# Designing a minibinder for a PadR family transcriptional regulator

The target is a PadR family transcriptional regulator from an unclassified Schaalia.

Target sequence: MRLALLSLLAEESGSGYALIKRIEEKTGGVWRTSPGSVYPTLSQLVDEGFIVALPTGGGRNDFEVTDAGREFVEENTEKIASIWAGDSDDFEGAKALRHAAHTLLGKVRELGVEGTPEQIAEATKRLNALATEIGEIQRLAELSTGWKSIEYSRQRGRQVVSDGSSAPLG

Starting binder: DDRLLRYYQRRLDRLYYRFRNNPRMSGASRRQLRYYYRSYRRQFRYYYRRYSSGGISSRRFQRRLSALLRRFERYAQRLLRNS

Modelled complex:
Amino acid sequence: MRLALLSLLAEESGSGYALIKRIEEKTGGVWRTSPGSVYPTLSQLVDEGFIVALPTGGGRNDFEVTDAGREFVEENTEKIASIWAGDSDDFEGAKALRHAAHTLLGKVRELGVEGTPEQIAEATKRLNALATEIGEIQRLAELSTGWKSIEYSRQRGRQVVSDGSSAPLG
Amino acid sequence: DDRLLRYYQRRLDRLYYRFRNNPRMSGASRRQLRYYYRSYRRQFRYYYRRYSSGGISSRRFQRRLSALLRRFERYAQRLLRNS
């Protein structure tokens, strides 16, 4: 995260909230960060002398890269490129998902330009079905986790958990 | 040793207090100058750590800190003009 934030500030100064948005946009939504992770990292970069915090009023700061910070980015160009390509260990599984999504969007854009109305309609149907199937991955995992938790408790002689699920009708 | 770092820190401190104490400097400009002054001191320590660990030569260290001093002075002059 540290090199990612520094590289973005070397391109354009901004707030921590702007950096959260820029990371999400740059990674196609695969890497979502929070103020709880971003601001401590920005504080570390300030202490290292790589950025300066400049108050803008209302208790907020803009951050600006220093000469030392810019030099550090230049010395780490390949490592920074690897982070944005998703080659880092920090999000290796998310890299694979992001790459698959990017490839799919490329095919959809091509079809939208060159496709017949019938081809576009068929692709739309398949995309809607796929979105439903992807949503099921999380639901099935939640149901399986709940079942395993209950069975684990029974096998160990632990208290029986009452599953009073009151899922909305839908 | 840290004698070289202290030499550059004293020069930065002298520049900072010269501009900070100028009666034409606005309060807002003084606050902004203080944030940059602290940042420049952190950058001096960063380059000193690289020099002391053998990551850069004494000549490169001195060039970097001299360039930072000149840049700080130009920035402080701009703040004064805008006051």

All structures and binding effects here come from computation rather than measurement.

## Q32Y, Y35R and R42L

On the binder's second helix, Gln32 has no steady partner, Tyr35 rests on target Pro55, and Arg42 lies against target Val46 and Asp47. Is this variant predicted to bind more or less avidly than the starting design?

Prediction: More avidly, and all three mutations are carried forward. Tyr32 covers target Leu54 and Pro55 and hydrogen-bonds to the proline's backbone. Arg35 still touches Pro55 and adds hydrogen bonds to target Asn61 and the Ala53 backbone, while Leu42 meets Asp47. Fuller coverage of the Pro55 region may explain the gain, though no mutation is tested alone.

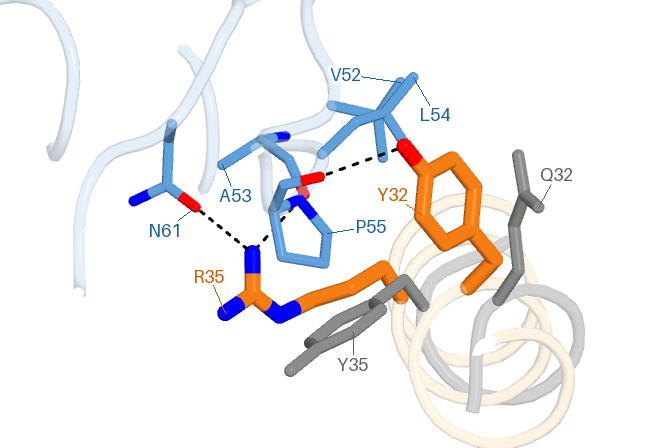
Y35R and Q32Y beside target Val52, Ala53, Leu54, Pro55 and Asn61, with old side chains gray, new ones orange and target residues blue. In every panel, a dashed line is a polar contact in that particular model; a bond that most other predictions lack is treated as absent in the text.

## Y46H and R64H

Binder Tyr46 sits against target Phe50 and Ala68, and Arg64, on the third helix, forms a salt bridge with target Glu71. Do these mutations make a better predicted binder?

Prediction: No, a far worse one, with no reliable placement on the target. Histidine is smaller and more polar than tyrosine and usually uncharged, so both the nonpolar contact and the salt bridge may suffer.

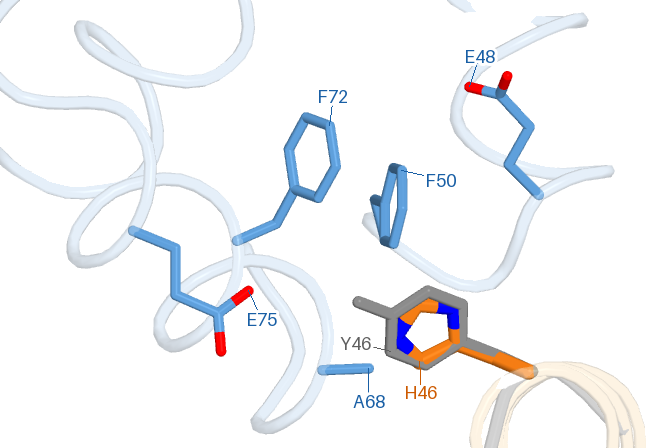
Y46H, overlaid on the earlier design's pose, near target Phe50, Ala68 and Phe72.

## R50W and Y75K

Binder Arg50, on the second helix, pairs with target Glu71 and Glu75. Binder Tyr75, on the third, makes no lasting contact. True or false: these mutations would cost some predicted binding.

Prediction: True, much of it is lost. Lys75 gains a salt bridge to target Glu64, but Trp50 merely leans on Glu71, and binder Tyr47 no longer lies against that glutamate. Giving up a positive charge between acidic residues probably outweighs the new pairing.

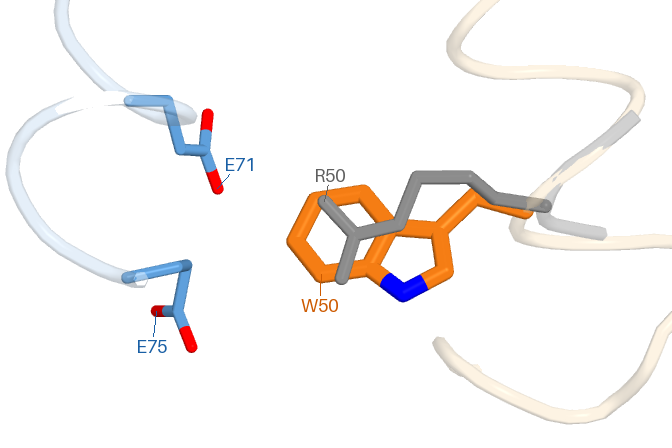
R50W beside target Glu71 and Glu75.

## Q43I and R64H

Binder Gln43, on the second helix, nestles against target Thr66 and Ala68 and hydrogen-bonds to the Ala68 backbone. Arg64 pairs with target Glu71. What is the predicted effect on binding?

Prediction: Negative, and strongly so. No dependable complex emerges. Isoleucine's side chain cannot hydrogen-bond, but R64H also appears in an earlier poor variant, so either mutation could be responsible.

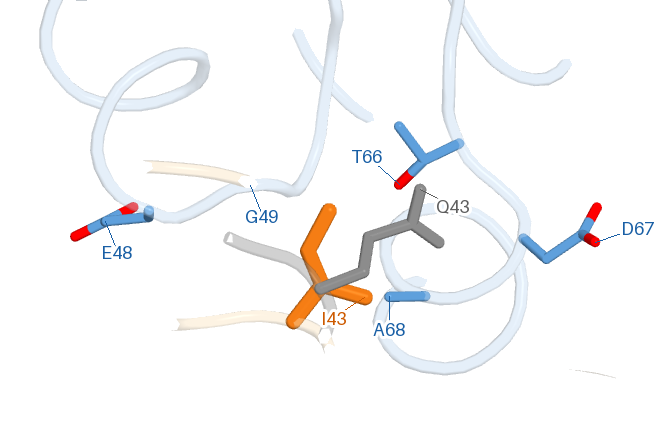
Q43I near target Thr66, Asp67 and Ala68.

## L42Q, R50N and R64F

Binder Leu42 touches target Asp47, Arg50 pairs with target Glu71 and Glu75, and Arg64 also reaches Glu71. True or false: this variant is predicted to be a weaker binder.

Prediction: True, it becomes far weaker, and its position on the target is uncertain. Neither asparagine nor phenylalanine can form a salt bridge, which plausibly leaves the acidic patch unmatched. The part played by Gln42 cannot be separated out.

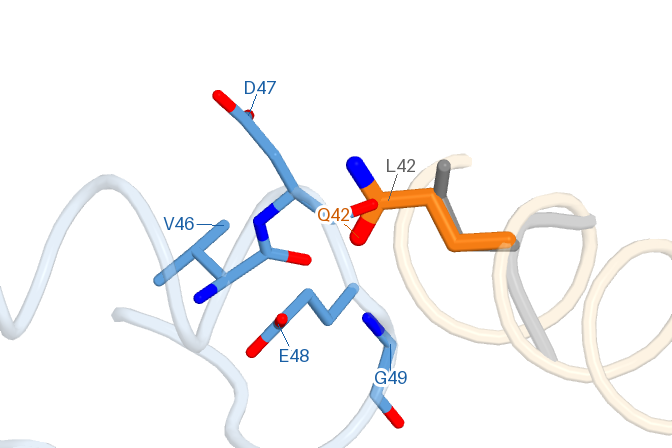
L42Q, superimposed on the earlier design's pose, near target Val46, Asp47, Glu48 and Gly49.

## Q43Y and R50K

Binder Gln43 fits against target Thr66 and Ala68, while Arg50 bridges to target Glu71 and Glu75. After these mutations, does predicted binding go down?

Prediction: Yes, it drops steeply, leaving no trustworthy pose. Tyrosine may be too bulky so close to the target's backbone. Lysine keeps the charge, but may not span the glutamates as arginine's broad tip does.

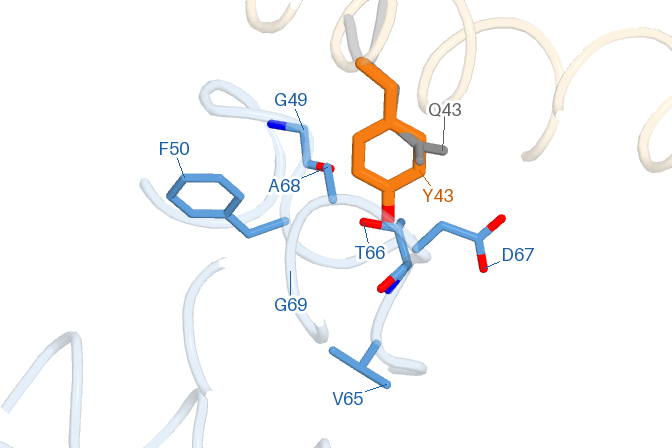
Q43Y, placed on the earlier design's pose, near target Phe50, Thr66, Asp67 and Ala68.

## S39T, Q43H and L68R

On the binder's second helix, Ser39 touches target Val52, and Gln43 bonds to the target's Ala68 backbone. On the third, Leu68 rests on target Asp67. Is this variant expected to bind more or less avidly than the best design so far?

Prediction: Far less avidly. Arginine might seem a natural partner for Asp67, but the model finds no convincing arrangement. Threonine's extra methyl group could crowd Val52, or histidine could miss glutamine's hydrogen bond.

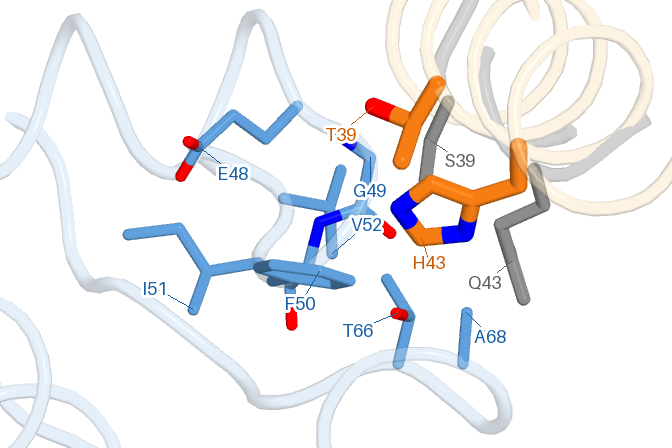
Q43H and S39T, overlaid on the earlier design's pose, near target Val52, Thr66 and Ala68.

## L42V and Q43E

Binder Leu42 lies against target Asp47, and its neighbor Gln43 against target Thr66 and Ala68. Do these mutations improve the predicted binder?

Prediction: No, they make it worse. Val42 touches target Gly49 instead of Asp47. Glu43 keeps glutamine's contacts and adds a hydrogen bond to the target's Asp67 backbone, and binder Tyr47 gains one to the Ala68 backbone. However, Glu43 puts a negative charge close to Asp67. That repulsion, the shorter reach of valine, or both may outweigh the added bonds.

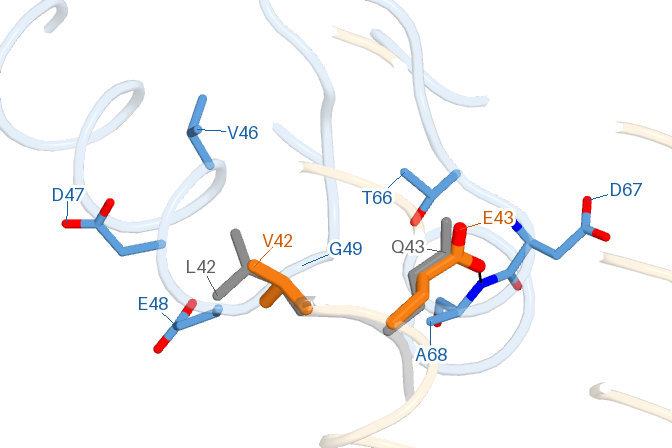
Q43E and L42V near target Asp47, Gly49, Thr66, Asp67 and Ala68.

## Y36H and S39T

Binder Tyr36 covers target Val52 and Leu54, and Ser39, a helical turn away, also meets Val52. True or false: the model expects these mutations to cost binding.

Prediction: True, the loss is large, and the binder has no well-defined placement. Histidine probably covers this nonpolar strand less well than tyrosine. Threonine, branched and less suited to a helix, may also contribute.

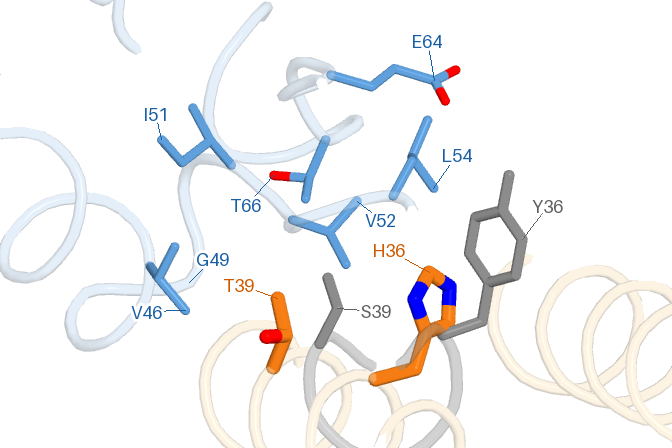
S39T and Y36H near target Val52, Leu54 and Glu64.

## L42N, Q43T and R71Y

Binder Leu42 contacts target Asp47, and Gln43 bonds to the target's Ala68 backbone. Binder Arg71, on the third helix, lies along target Asp67 and forms a salt bridge with it. What is the predicted effect on binding?

Prediction: Negative, by a wide margin. The complex is too uncertain to read contacts from. Asparagine and threonine may fall short of their partners, and tyrosine offers Asp67 no opposite charge.

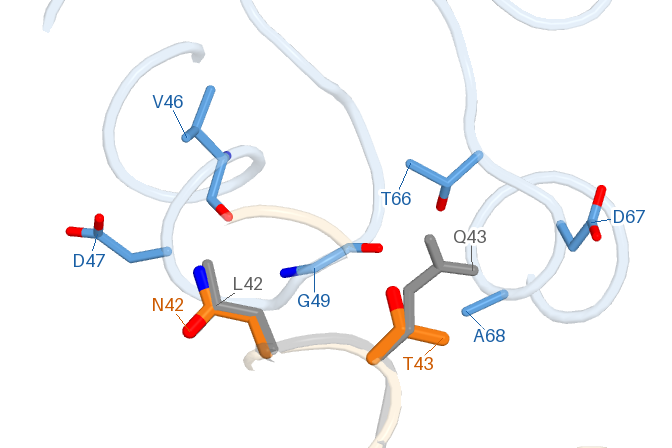
Q43T and L42N, superimposed on the earlier design's pose, near target Asp47, Thr66 and Ala68.

## R35F, Q43M and Y46W

Binder Arg35 touches target Pro55 and hydrogen-bonds to Ala53 and Asn61. Binder Gln43 meets target Thr66 and Ala68, and Tyr46 meets target Phe50 and Ala68. True or false: this variant binds more weakly in the model.

Prediction: True, much more weakly, with no credible pose. Phenylalanine and methionine cannot reproduce the old hydrogen bonds, and tryptophan may overfill the space beside Phe50.

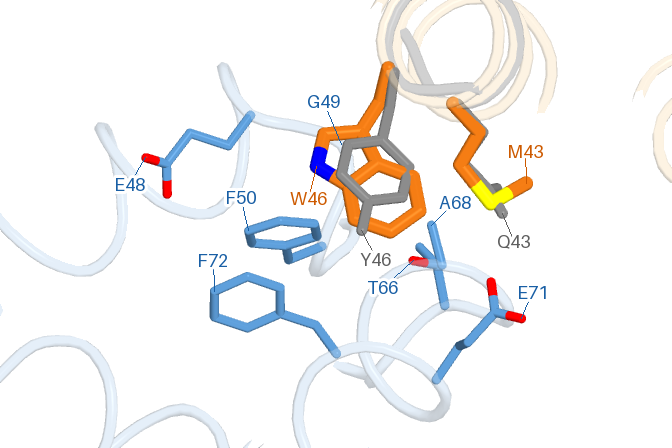
Y46W and Q43M, placed on the earlier design's pose, near target Phe50, Thr66, Ala68 and Phe72.

## Y32W, R35H and Y36Q

Binder Tyr32, Arg35 and Tyr36 together cover the target from Val52 to Pro55, with hydrogen bonds from Tyr32 to the Pro55 backbone and from Arg35 to Ala53 and Asn61. Does predicted binding fall after these mutations?

Prediction: Yes, it falls sharply. Trp32 still covers Leu54 and Pro55, and His35 still touches Pro55, but their hydrogen bonds are gone. Gln36 only grazes Val52. This region seems to need polar bonds together with nonpolar cover.

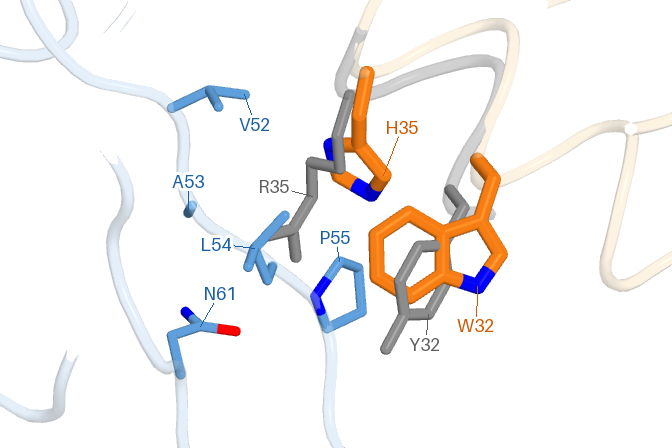
R35H and Y32W beside target Ala53, Leu54, Pro55 and Asn61.

## R31E and Y75K

Binder Arg31, on the second helix, just brushes target Pro55, and binder Tyr75 has no regular partner. Is this variant predicted to bind more or less avidly than the best design so far?

Prediction: More avidly, and both mutations are carried forward. Glu31 remains at the fringe of Pro55, while Lys75 forms a salt bridge with target Glu64. That pairing is the likeliest explanation, though R31E may contribute. The result also suggests that R50W drives the loss in the earlier variant containing Y75K.

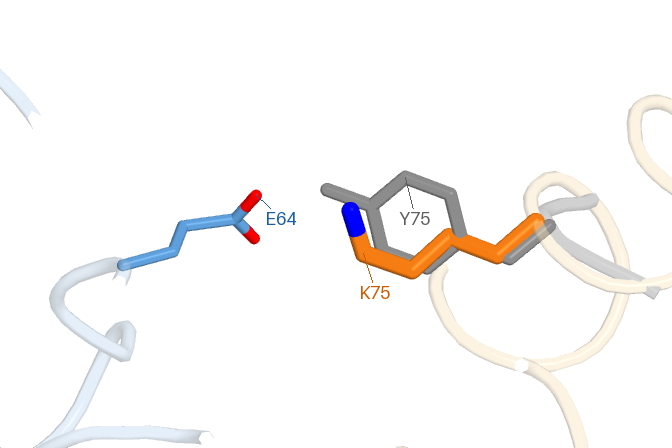
Y75K beside target Glu64.

## L42V and L68I

In the best design so far, binder Leu42 touches target Asp47 and Gly49, and Leu68 rests on target Asp67. Do these mutations make a better predicted binder?

Prediction: No, a worse one. Val42 keeps only Gly49, and Ile68 hardly reaches Asp67, although binder Tyr36 now leans on target Glu64. Both replacements branch close to the backbone and apparently lack leucine's reach.

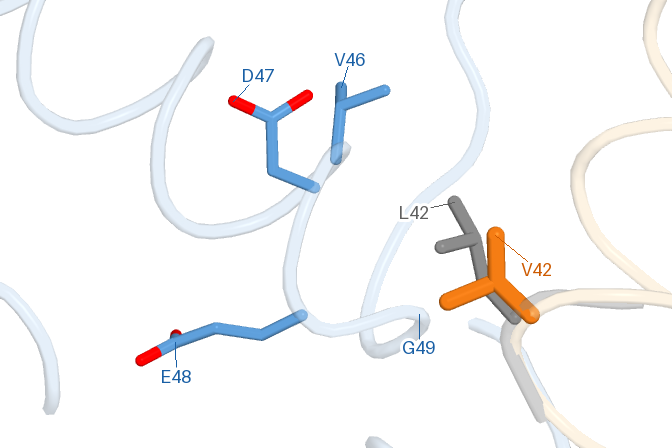
L42V near target Val46, Asp47, Glu48 and Gly49.

## L42H and R64W

Binder Leu42 sits against target Asp47 and Gly49, and Arg64 pairs with target Glu71. True or false: these mutations would sacrifice predicted binding.

Prediction: True, a great deal is lost, and the binder finds no assured position. Tryptophan removes the charge facing Glu71, as the other replacements of Arg64 largely do. Histidine may also fit poorly in leucine's place.

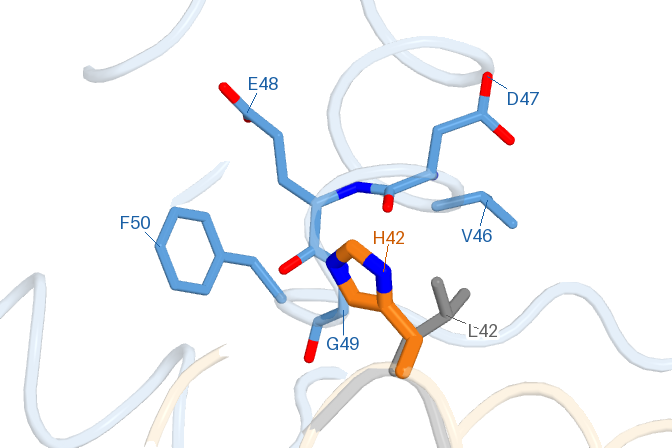
L42H, overlaid on the earlier design's pose, near target Asp47, Gly49 and Phe50.

## Y36K and Y46M

Binder Tyr36 covers target Val52 and Leu54 and hydrogen-bonds to target Glu64, while Tyr46 lies against target Phe50 and Ala68. How is binding predicted to respond?

Prediction: Negatively, and severely. No reliable complex forms in the model. Lysine could in principle pair with Glu64, but neither flexible side chain offers a flat ring, which these nonpolar surfaces seem to prefer.

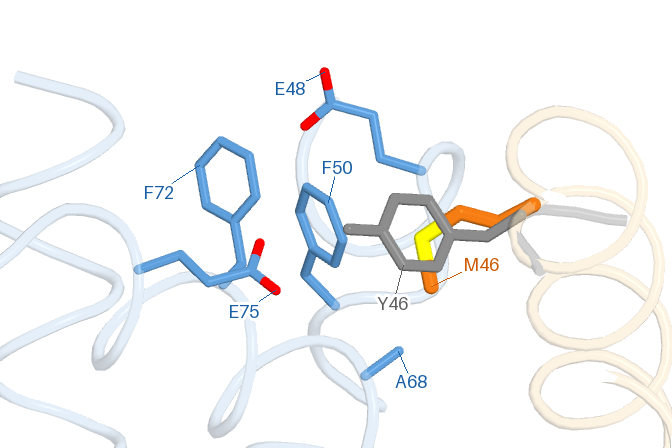
Y46M, superimposed on the earlier design's pose, near target Phe50, Ala68 and Phe72.

## The final design

The best design overall carries R31E, Q32Y, Y35R, R42L and Y75K. It is predicted to bind far better than the starting design, with a confidently modelled interface.

Final binder: DDRLLRYYQRRLDRLYYRFRNNPRMSGASREYLRRYYRSYRLQFRYYYRRYSSGGISSRRFQRRLSALLRRFERKAQRLLRNS

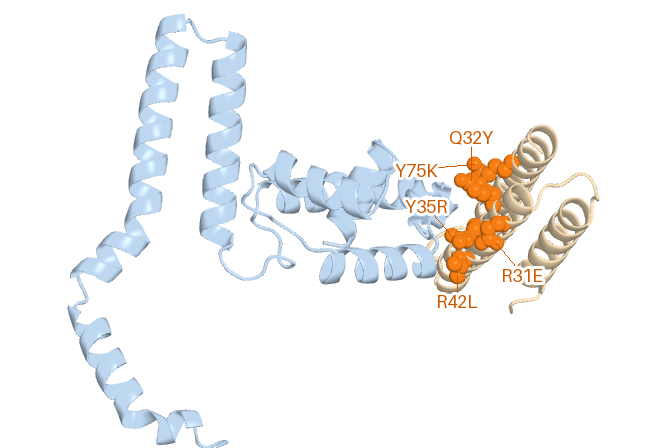
The whole final complex, with the target pale blue, the binder pale orange and the side chains that differ from the start as orange spheres.

## What this target wants from a binder

Every variant changes several residues, so preferences at individual positions are inferences.

Along the binder's second helix, the predictions favor tyrosines at 32 and 36 over target Val52, Leu54 and Pro55, with Arg35 hydrogen-bonding to Ala53 and Asn61. They favor a small Ser39 against target Val52, Leu42 reaching Asp47 and Gly49, and a neutral Gln43 bonding to the Ala68 backbone. Binder Tyr46 covers target Phe50 and Ala68, while Tyr47, never mutated, meets Ala68 and Glu71.

Opposite the target's acidic residues, the predictions favor positive charges: binder Arg50 for Glu71 and Glu75, Arg64 for Glu71, Arg71 for Asp67, and Lys75 for Glu64. Leucine at binder position 68 appears to suit the contact with Asp67.

The predictions argue against removing those charges, replacing Gln43 (including with an acid next to target Asp67), exchanging the interface tyrosines even for other rings, and putting side chains that branch near the backbone at binder positions 39, 42 or 68.